Nanobody design against a Chryseobacterium XRE family regulator

A tyrosine on one of the target's helices is the landmark of this site, with two binder loops gathered around its ring in the starting model. The target is an XRE family transcriptional regulator from an unclassified Chryseobacterium, possibly just one domain, and the binder is a 126-residue nanobody. All structures and binding changes here are computed predictions, not observations.

Target sequence: MIKFKLLEARKRRKYTQEYMAAALYMDISNYSRRENGQIKINRKEWQRLAEVLTIPLEQIYESDDEGFLKDQTMDNHTFGNNSSQNISELQKSIEKLVLEMDKLKEEIHHLKSRNRY

Starting nanobody: QVQLVESGGGSVQAGGSLRLSCAASGNISSIKAVGWFRQAPGKEREGVAALDKVVSRTYYADSVKGRFTVSLDNAKNTVYLQMNSLKPEDTALYYCAAALRPPQDLEKILANIDYWGQGTQVTVSA

Numbering is sequential along each chain, not by an antibody scheme. The landmark is target Tyr19, met by binder Asp52, Val54 and Val55 in CDR2 and Pro102 in CDR3. Binder Arg57 forms a salt bridge with target Glu18. Each trial makes replacements in the binder and is compared with the template, the best design up to that point.

Trial 1. Val54→Trp comes with Arg101→Lys and Pro102→Leu. Val54 rests on target Tyr19 and Val52, Arg101 lies near the like-charged target Arg13, and Pro102 lies against target Tyr15 and Tyr19. There is reason to expect that the set weakens binding, and the template stays. No reliable pose emerges. Tryptophan may be too bulky, and lysine preserves the possible repulsion.

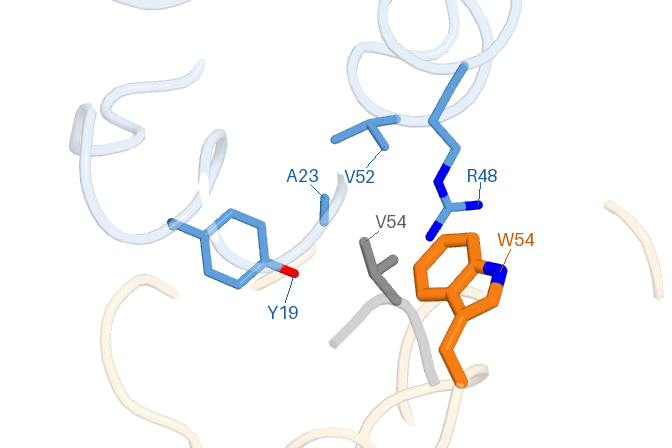
Val54→Trp laid onto the template pose near target Tyr19, Ala23, Arg48 and Val52, with the old side chain gray, the new one orange and target residues blue. Only one of the repeated predictions is pictured each time, with dashes for its possible hydrogen bonds; some don't hold up in repeat predictions, and the text doesn't count them.

Trial 2. Val54→Ile, Leu100→Arg and Arg101→Ile alter the valine on target Tyr19 and Val52, a CDR3 leucine with no lasting contact, and the charge near target Arg13. Applied to this binder, they are predicted to benefit binding, and the variant becomes the template. Ile54 meets target Ala23 and Val52 and retains the backbone hydrogen bond to target Arg48. Ile101 lies against target Arg13, while Arg100 only grazes target Thr54. Relief of repulsion and a fuller hydrophobic fit are both plausible causes.

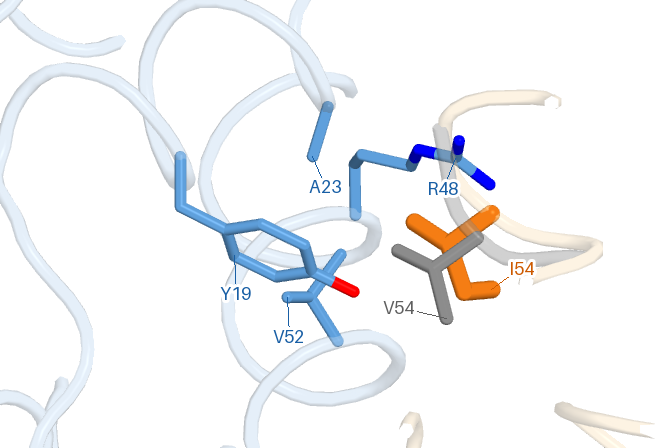
Val54→Ile with target Tyr19, Ala23, Arg48 and Val52.

Trial 3. Pro103→Gly and Gln104→Pro are neighbours in CDR3. Pro103 has no stable contact, while Gln104 leans on target Tyr15 and hydrogen-bonds to the backbone of target Lys14. Taken together, they appear to favor binding strongly in the model, and both enter the template. Pro104 sits against target Tyr15 and Tyr19, which Gly103 just brushes. Binder Lys32 gains hydrogen bonds to target Thr54 and the Glu51 backbone, and Ile54 reaches target Glu51. Glycine's flexibility may let the loop present the proline ring to both tyrosines.

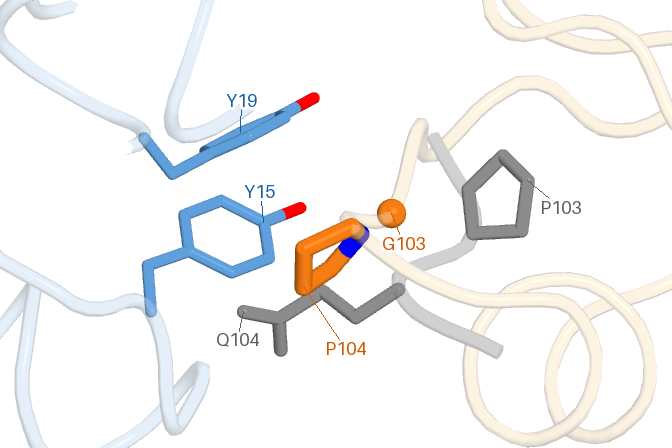
Gln104→Pro and Pro103→Gly by target Tyr15 and Tyr19, with the old binder laid onto the new pose.

Trial 4. Asp52→Ala and Ile54→Met both fall in CDR2. Asp52 hydrogen-bonds to and lies against target Tyr19, and Ile54 contacts target Glu51 and Val52. The pair is expected to make binding much weaker and is dropped. The model cannot place the variant with confidence. Alanine's side chain offers the tyrosine hydroxyl no partner, and flexible methionine may fit less snugly than isoleucine.

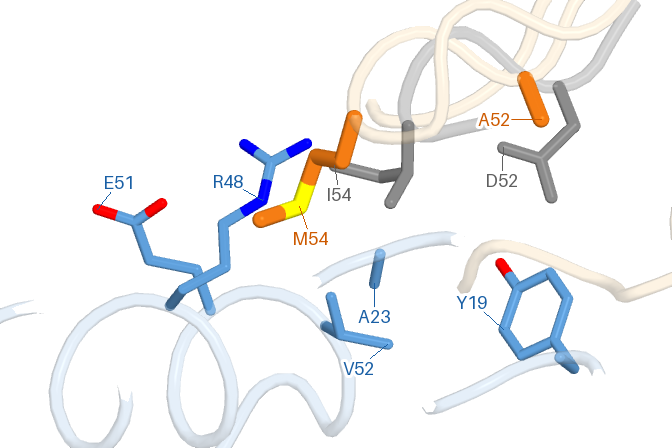
Ile54→Met and Asp52→Ala with target Tyr19, Ala23, Arg48, Glu51 and Val52.

Trial 5. Lys32→His changes the CDR1 residue bonded to target Glu51 and Thr54, and Pro104→Glu changes the ring on target Tyr15 and Tyr19. These replacements are predicted to be very detrimental to binding, so the template stands. His32 scarcely reaches the lysine's partners. Glu104 hydrogen-bonds to target Thr16 and touches Tyr19 but leaves Tyr15. Binder Ile54 and Lys108 also lose contact with target Glu51 and Lys14, respectively. The new polar bonds apparently cannot repay these losses.

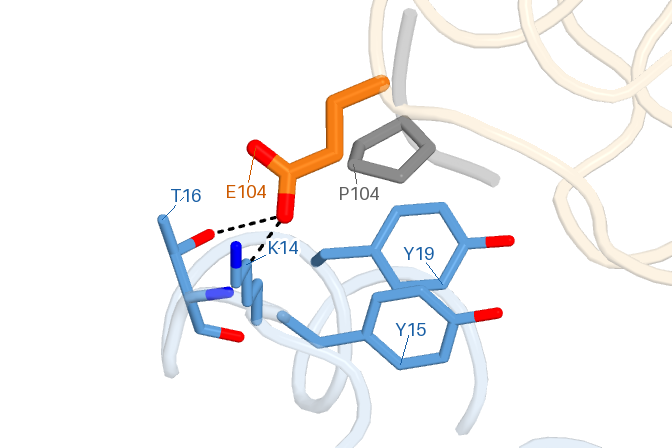
Pro104→Glu with target Lys14, Tyr15, Thr16 and Tyr19.

Trial 6. Lys32→Arg, Ile101→Ala and Pro104→Ile replace the lysine bonded to target Glu51 and Thr54, the isoleucine on target Arg13 and Thr54, and the proline on the tyrosines. As a group, they appear in the model to disfavor binding heavily and are not kept. No dependable pose results. Arginine keeps the charge but changes the bonding geometry, alanine offers less surface, and isoleucine lacks proline's backbone constraint. Any of these could matter.

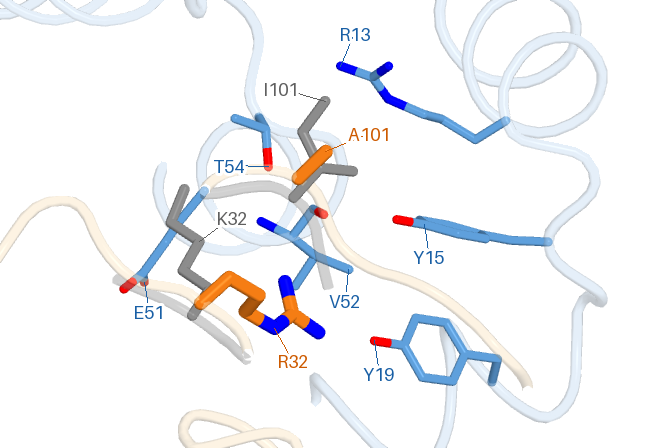
Lys32→Arg and Ile101→Ala laid onto the template pose near target Arg13, Tyr15, Glu51 and Thr54.

Trial 7. Arg57→Met, Gly103→Arg and Tyr115→Phe involve the salt bridge to target Glu18, the glycine skimming the target tyrosines, and a CDR3 residue without steady contact. There is reason to expect far weaker binding, and the template is unchanged. The pose is unresolved. Methionine cannot form the salt bridge, and arginine at 103 may be unwelcome near the positive target Arg13 and Lys14.

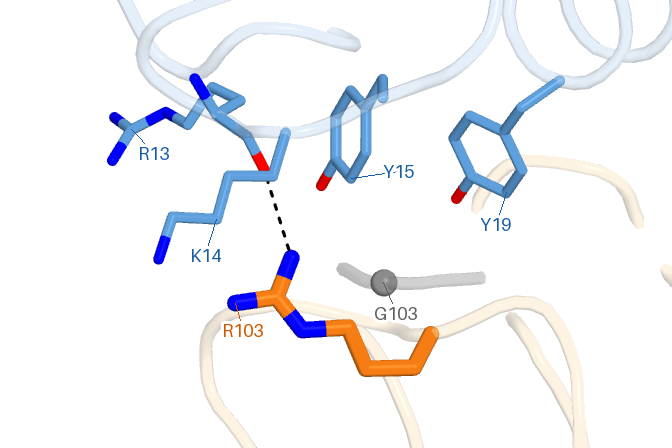
Gly103→Arg with target Arg13, Lys14, Tyr15 and Tyr19.

Trial 8. Ile54→Val shortens the side chain on target Glu51 and Val52, Lys108→Arg changes the CDR3 residue against target Lys14, and Asp114→Thr alters one with no regular contact. Applied to this binder, the set is predicted to harm binding greatly and is discarded. Val54 keeps only its backbone bond to target Arg48, and binder Lys32 loses its hydrogen bonds. Arg108 bonds to the target Arg13 backbone but puts its charge close to Lys14, and Thr114 makes no lasting contact. Lost packing and repulsion probably both contribute.

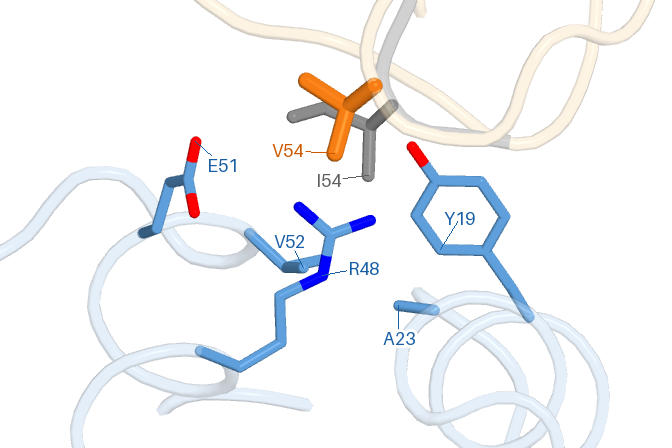
Ile54→Val with target Tyr19, Ala23, Arg48, Glu51 and Val52.

Trial 9. Pro104→Leu replaces the ring on target Tyr15 and Tyr19, alongside Asp114→Tyr and Tyr115→Phe at positions that do not engage the target. Together they appear strongly unfavorable for predicted binding, and the template remains. The pose shifts, with Leu104 touching only Tyr19 and the new aromatics still unengaged. Binder Pro102 gains target Tyr19, but Lys32 loses its bonds and Ile54 leaves target Glu51. This suggests that hydrophobicity alone does not reproduce proline's role.

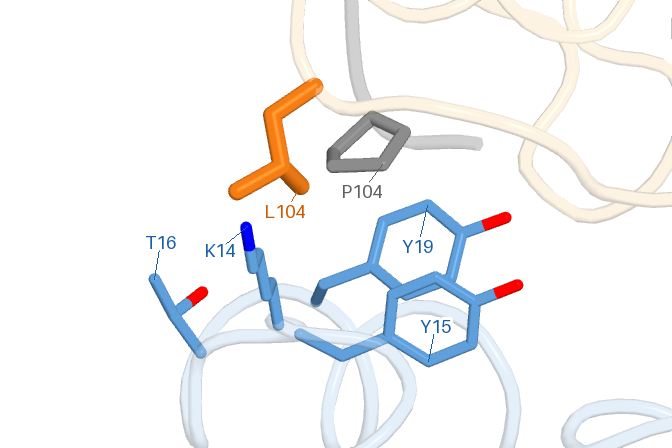
Pro104→Leu with target Lys14, Tyr15, Thr16 and Tyr19.

Trial 10. Asn27→Asp changes a CDR1 residue with no steady contact, and Gly103→Asn adds a side chain where the loop brushes the target tyrosines. The pair is expected to weaken binding and is left out. Neither new residue holds a contact, yet the binder moves: Ile54 trades target Glu51 for Ala23, and Lys32 loses its bonds. Altered loop shape is a possible cause, though the contacts do not establish it.

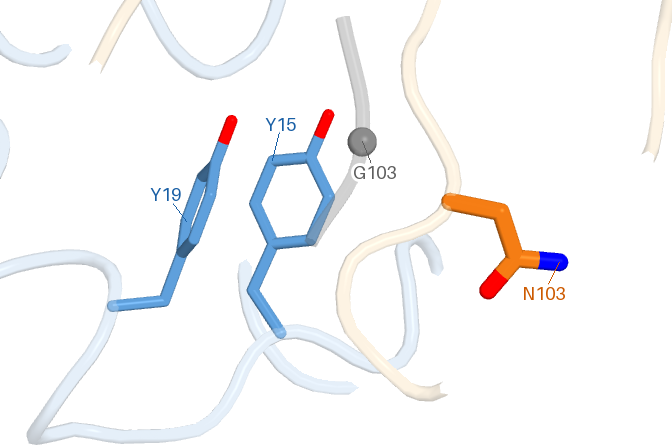
Gly103→Asn with target Tyr15 and Tyr19.

Trial 11. Asp105→Ser, Lys108→Gln and Ala111→Gly all lie in CDR3, and only Lys108 has a steady partner, target Lys14. Applied to this binder, they are predicted to benefit binding, and all three join the template. Gln108 hydrogen-bonds to the target Arg13 backbone, Ser105 and Gly111 stay out of contact, and Ile54 exchanges target Glu51 for Ala23. A neutral hydrogen-bonding group plausibly suits this positive patch, although the other replacements may help through loop shape.

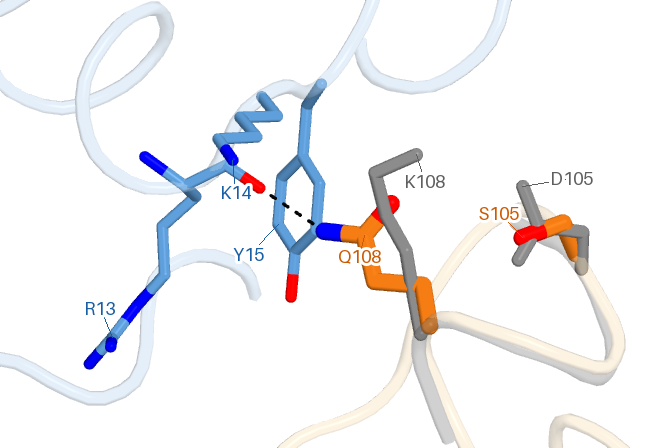
Lys108→Gln and Asp105→Ser with target Arg13, Lys14 and Tyr15.

Trial 12. Arg100→His, Pro102→Thr and Pro104→Tyr rework CDR3. Arg100 grazes target Thr54, the Pro102 backbone hydrogen-bonds to target Tyr15, and Pro104 rests on both tyrosines. Taken as a set, they appear to disfavor binding sharply in the model and are not carried forward. No trustworthy pose is found. Removing both prolines may loosen the loop, and tyrosine may crowd the target's rings.

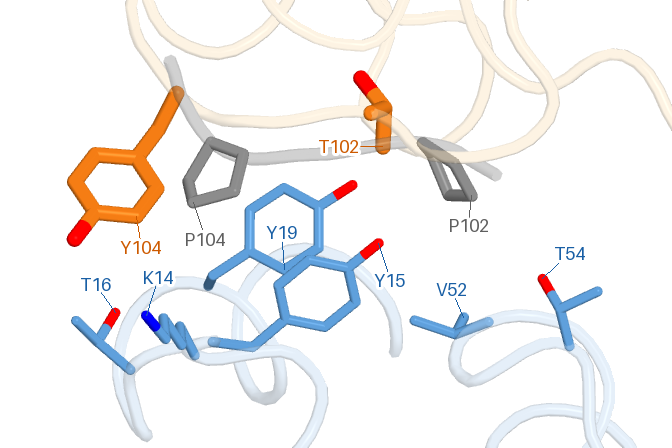
Pro104→Tyr and Pro102→Thr with target Lys14, Tyr15, Thr16, Tyr19, Val52 and Thr54.

Trial 13. Asp52→Gly, Val55→Thr and Gln108→Asn affect the hydrogen bond to target Tyr19, the packing on target Tyr19, Ala22 and Ala23, and the bond to the target Arg13 backbone. There is reason to expect much weaker binding, so the template holds. The variant has no convincing placement. Glycine removes a bonding group, threonine brings a hydroxyl to a nonpolar patch, and asparagine may be too short, but their effects cannot be separated.

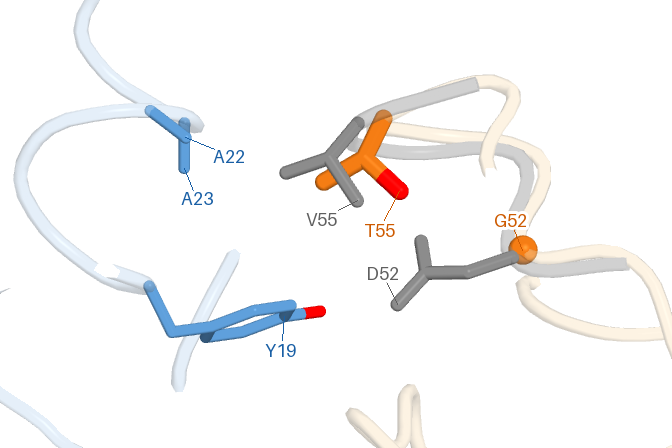
Val55→Thr and Asp52→Gly laid onto the template pose near target Tyr19, Ala22 and Ala23.

Trial 14. Ile54→Trp, Ile101→Glu and Pro104→Tyr replace the residues on target Ala23 and Val52, Arg13 and Thr54, and Tyr15 and Tyr19, respectively. The combination is predicted to be highly detrimental to binding and is set aside. The model settles on no reliable pose. Glutamate could in principle pair with target Arg13, but any such gain may be swamped by poorly fitting aromatics.

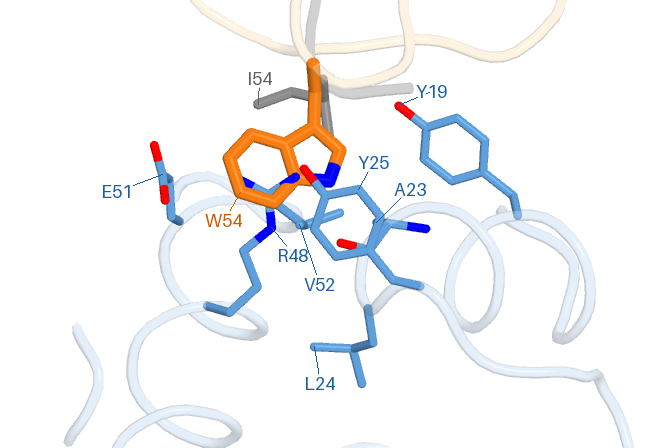
Ile54→Trp laid onto the template pose near target Tyr19, Ala23, Tyr25, Arg48, Glu51 and Val52.

Trial 15. Ile54→Asn and Ile101→Tyr change the isoleucines on target Ala23 and Val52 and on target Arg13 and Thr54. Together they appear to reduce predicted binding greatly, and neither is adopted. Asn54 adds hydrogen bonds to target Tyr19 and the Val52 backbone but leaves Ala23, while Tyr101 keeps its predecessor's partners. Binder Lys32 loses its bonds and Pro104 loses target Tyr15. The local polar gains seem to come at the expense of the wider fit.

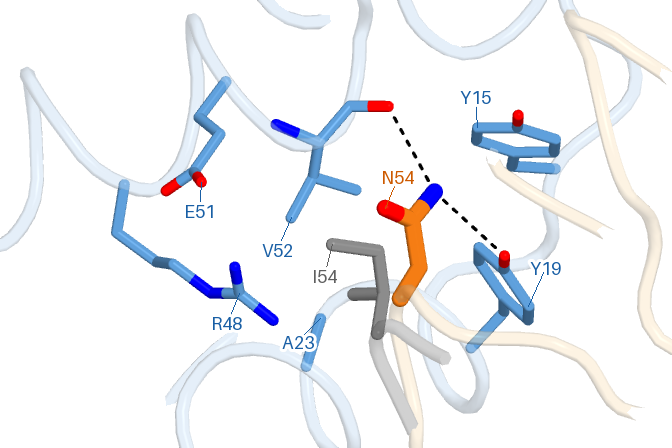
Ile54→Asn with target Tyr15, Tyr19, Ala23, Arg48, Glu51 and Val52.

Trial 16. Ile101→Val, Gly103→Ile and Pro104→Ser alter the residue on target Arg13 and Thr54 and the pair facing the target tyrosines. Binding is expected to be far weaker, and the template stays. Val101 keeps the same partners, Ile103 makes only glancing contact, and Ser104 touches target Tyr19 alone. Binder Pro102 gains packing on target Tyr15 and Val52, while Ile54 loses target Ala23. Disruption of the glycine–proline segment is a likely contributor.

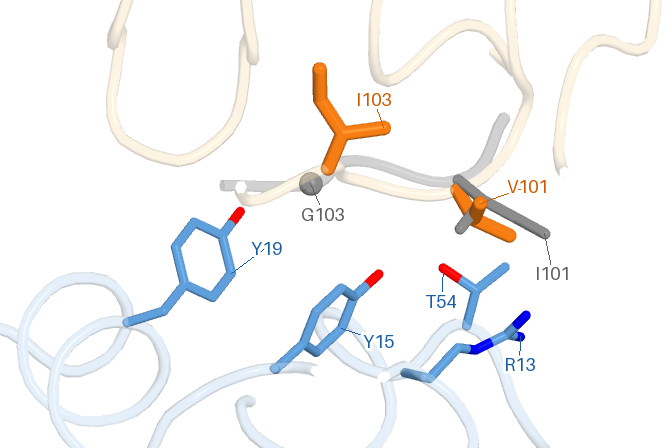
Ile101→Val and Gly103→Ile with target Arg13, Tyr15, Tyr19 and Thr54.

Trial 17. Lys32→His, Ile54→Tyr and Gly103→Ala replace the lysine on target Glu51 and Thr54, the isoleucine on target Ala23 and Val52, and the glycine beside the tyrosines. Applied to this binder, they are predicted to impair binding severely and are not retained. The pose is too uncertain to read. Histidine's short reach and aromatic bulk at 54 are plausible causes, echoing earlier trials.

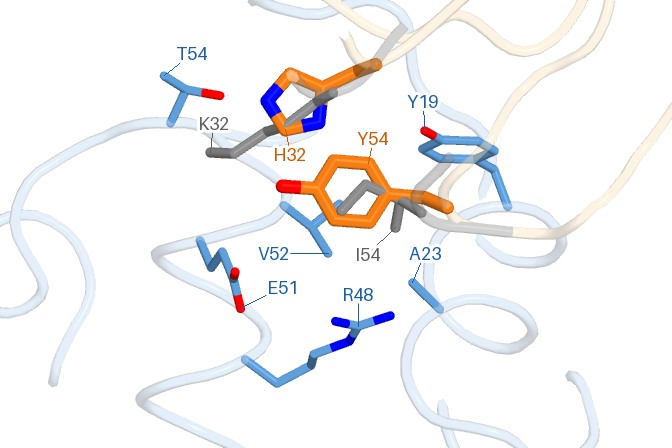
Ile54→Tyr and Lys32→His with target Tyr19, Ala23, Arg48, Glu51, Val52 and Thr54.

The best design overall comes from trial 11 and carries Val54→Ile, Leu100→Arg, Arg101→Ile, Pro103→Gly, Gln104→Pro, Asp105→Ser, Lys108→Gln and Ala111→Gly. It is predicted to bind far better than the start, with moderate confidence in the modelled interface.

Final nanobody: QVQLVESGGGSVQAGGSLRLSCAASGNISSIKAVGWFRQAPGKEREGVAALDKIVSRTYYADSVKGRFTVSLDNAKNTVYLQMNSLKPEDTALYYCAAARIPGPSLEQILGNIDYWGQGTQVTVSA

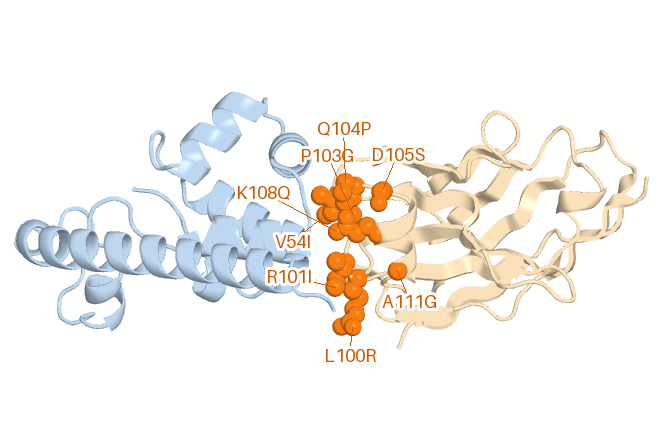
The whole final complex, with the target pale blue, the binder pale orange and side chains that differ from the start as orange spheres.

Because every trial combines replacements, the preferences at single positions are inferences. The predictions favor compact nonpolar side chains at the centre of the site: binder Ile54 on target Ala23 and Val52, Val55 on target Tyr19, Ala22 and Ala23, and Pro104, preceded by Gly103, on target Tyr15 and Tyr19. Beside target Arg13 and Lys14 they favor uncharged residues, with binder Ile101 for packing and Gln108 for a hydrogen bond to the target backbone.

The favored design also keeps its polar anchors: binder Asp52 to target Tyr19, Arg57 to target Glu18, Lys32 to target Glu51 and Thr54, and the backbones of binder Ile54 and Pro102 to target Arg48 and Tyr15, respectively. The predictions argue against aromatic bulk at binder position 54, positive charge at 101 or 108, replacing Lys32 or the glycine–proline pair, and accepting new hydrogen bonds at the cost of the central packing.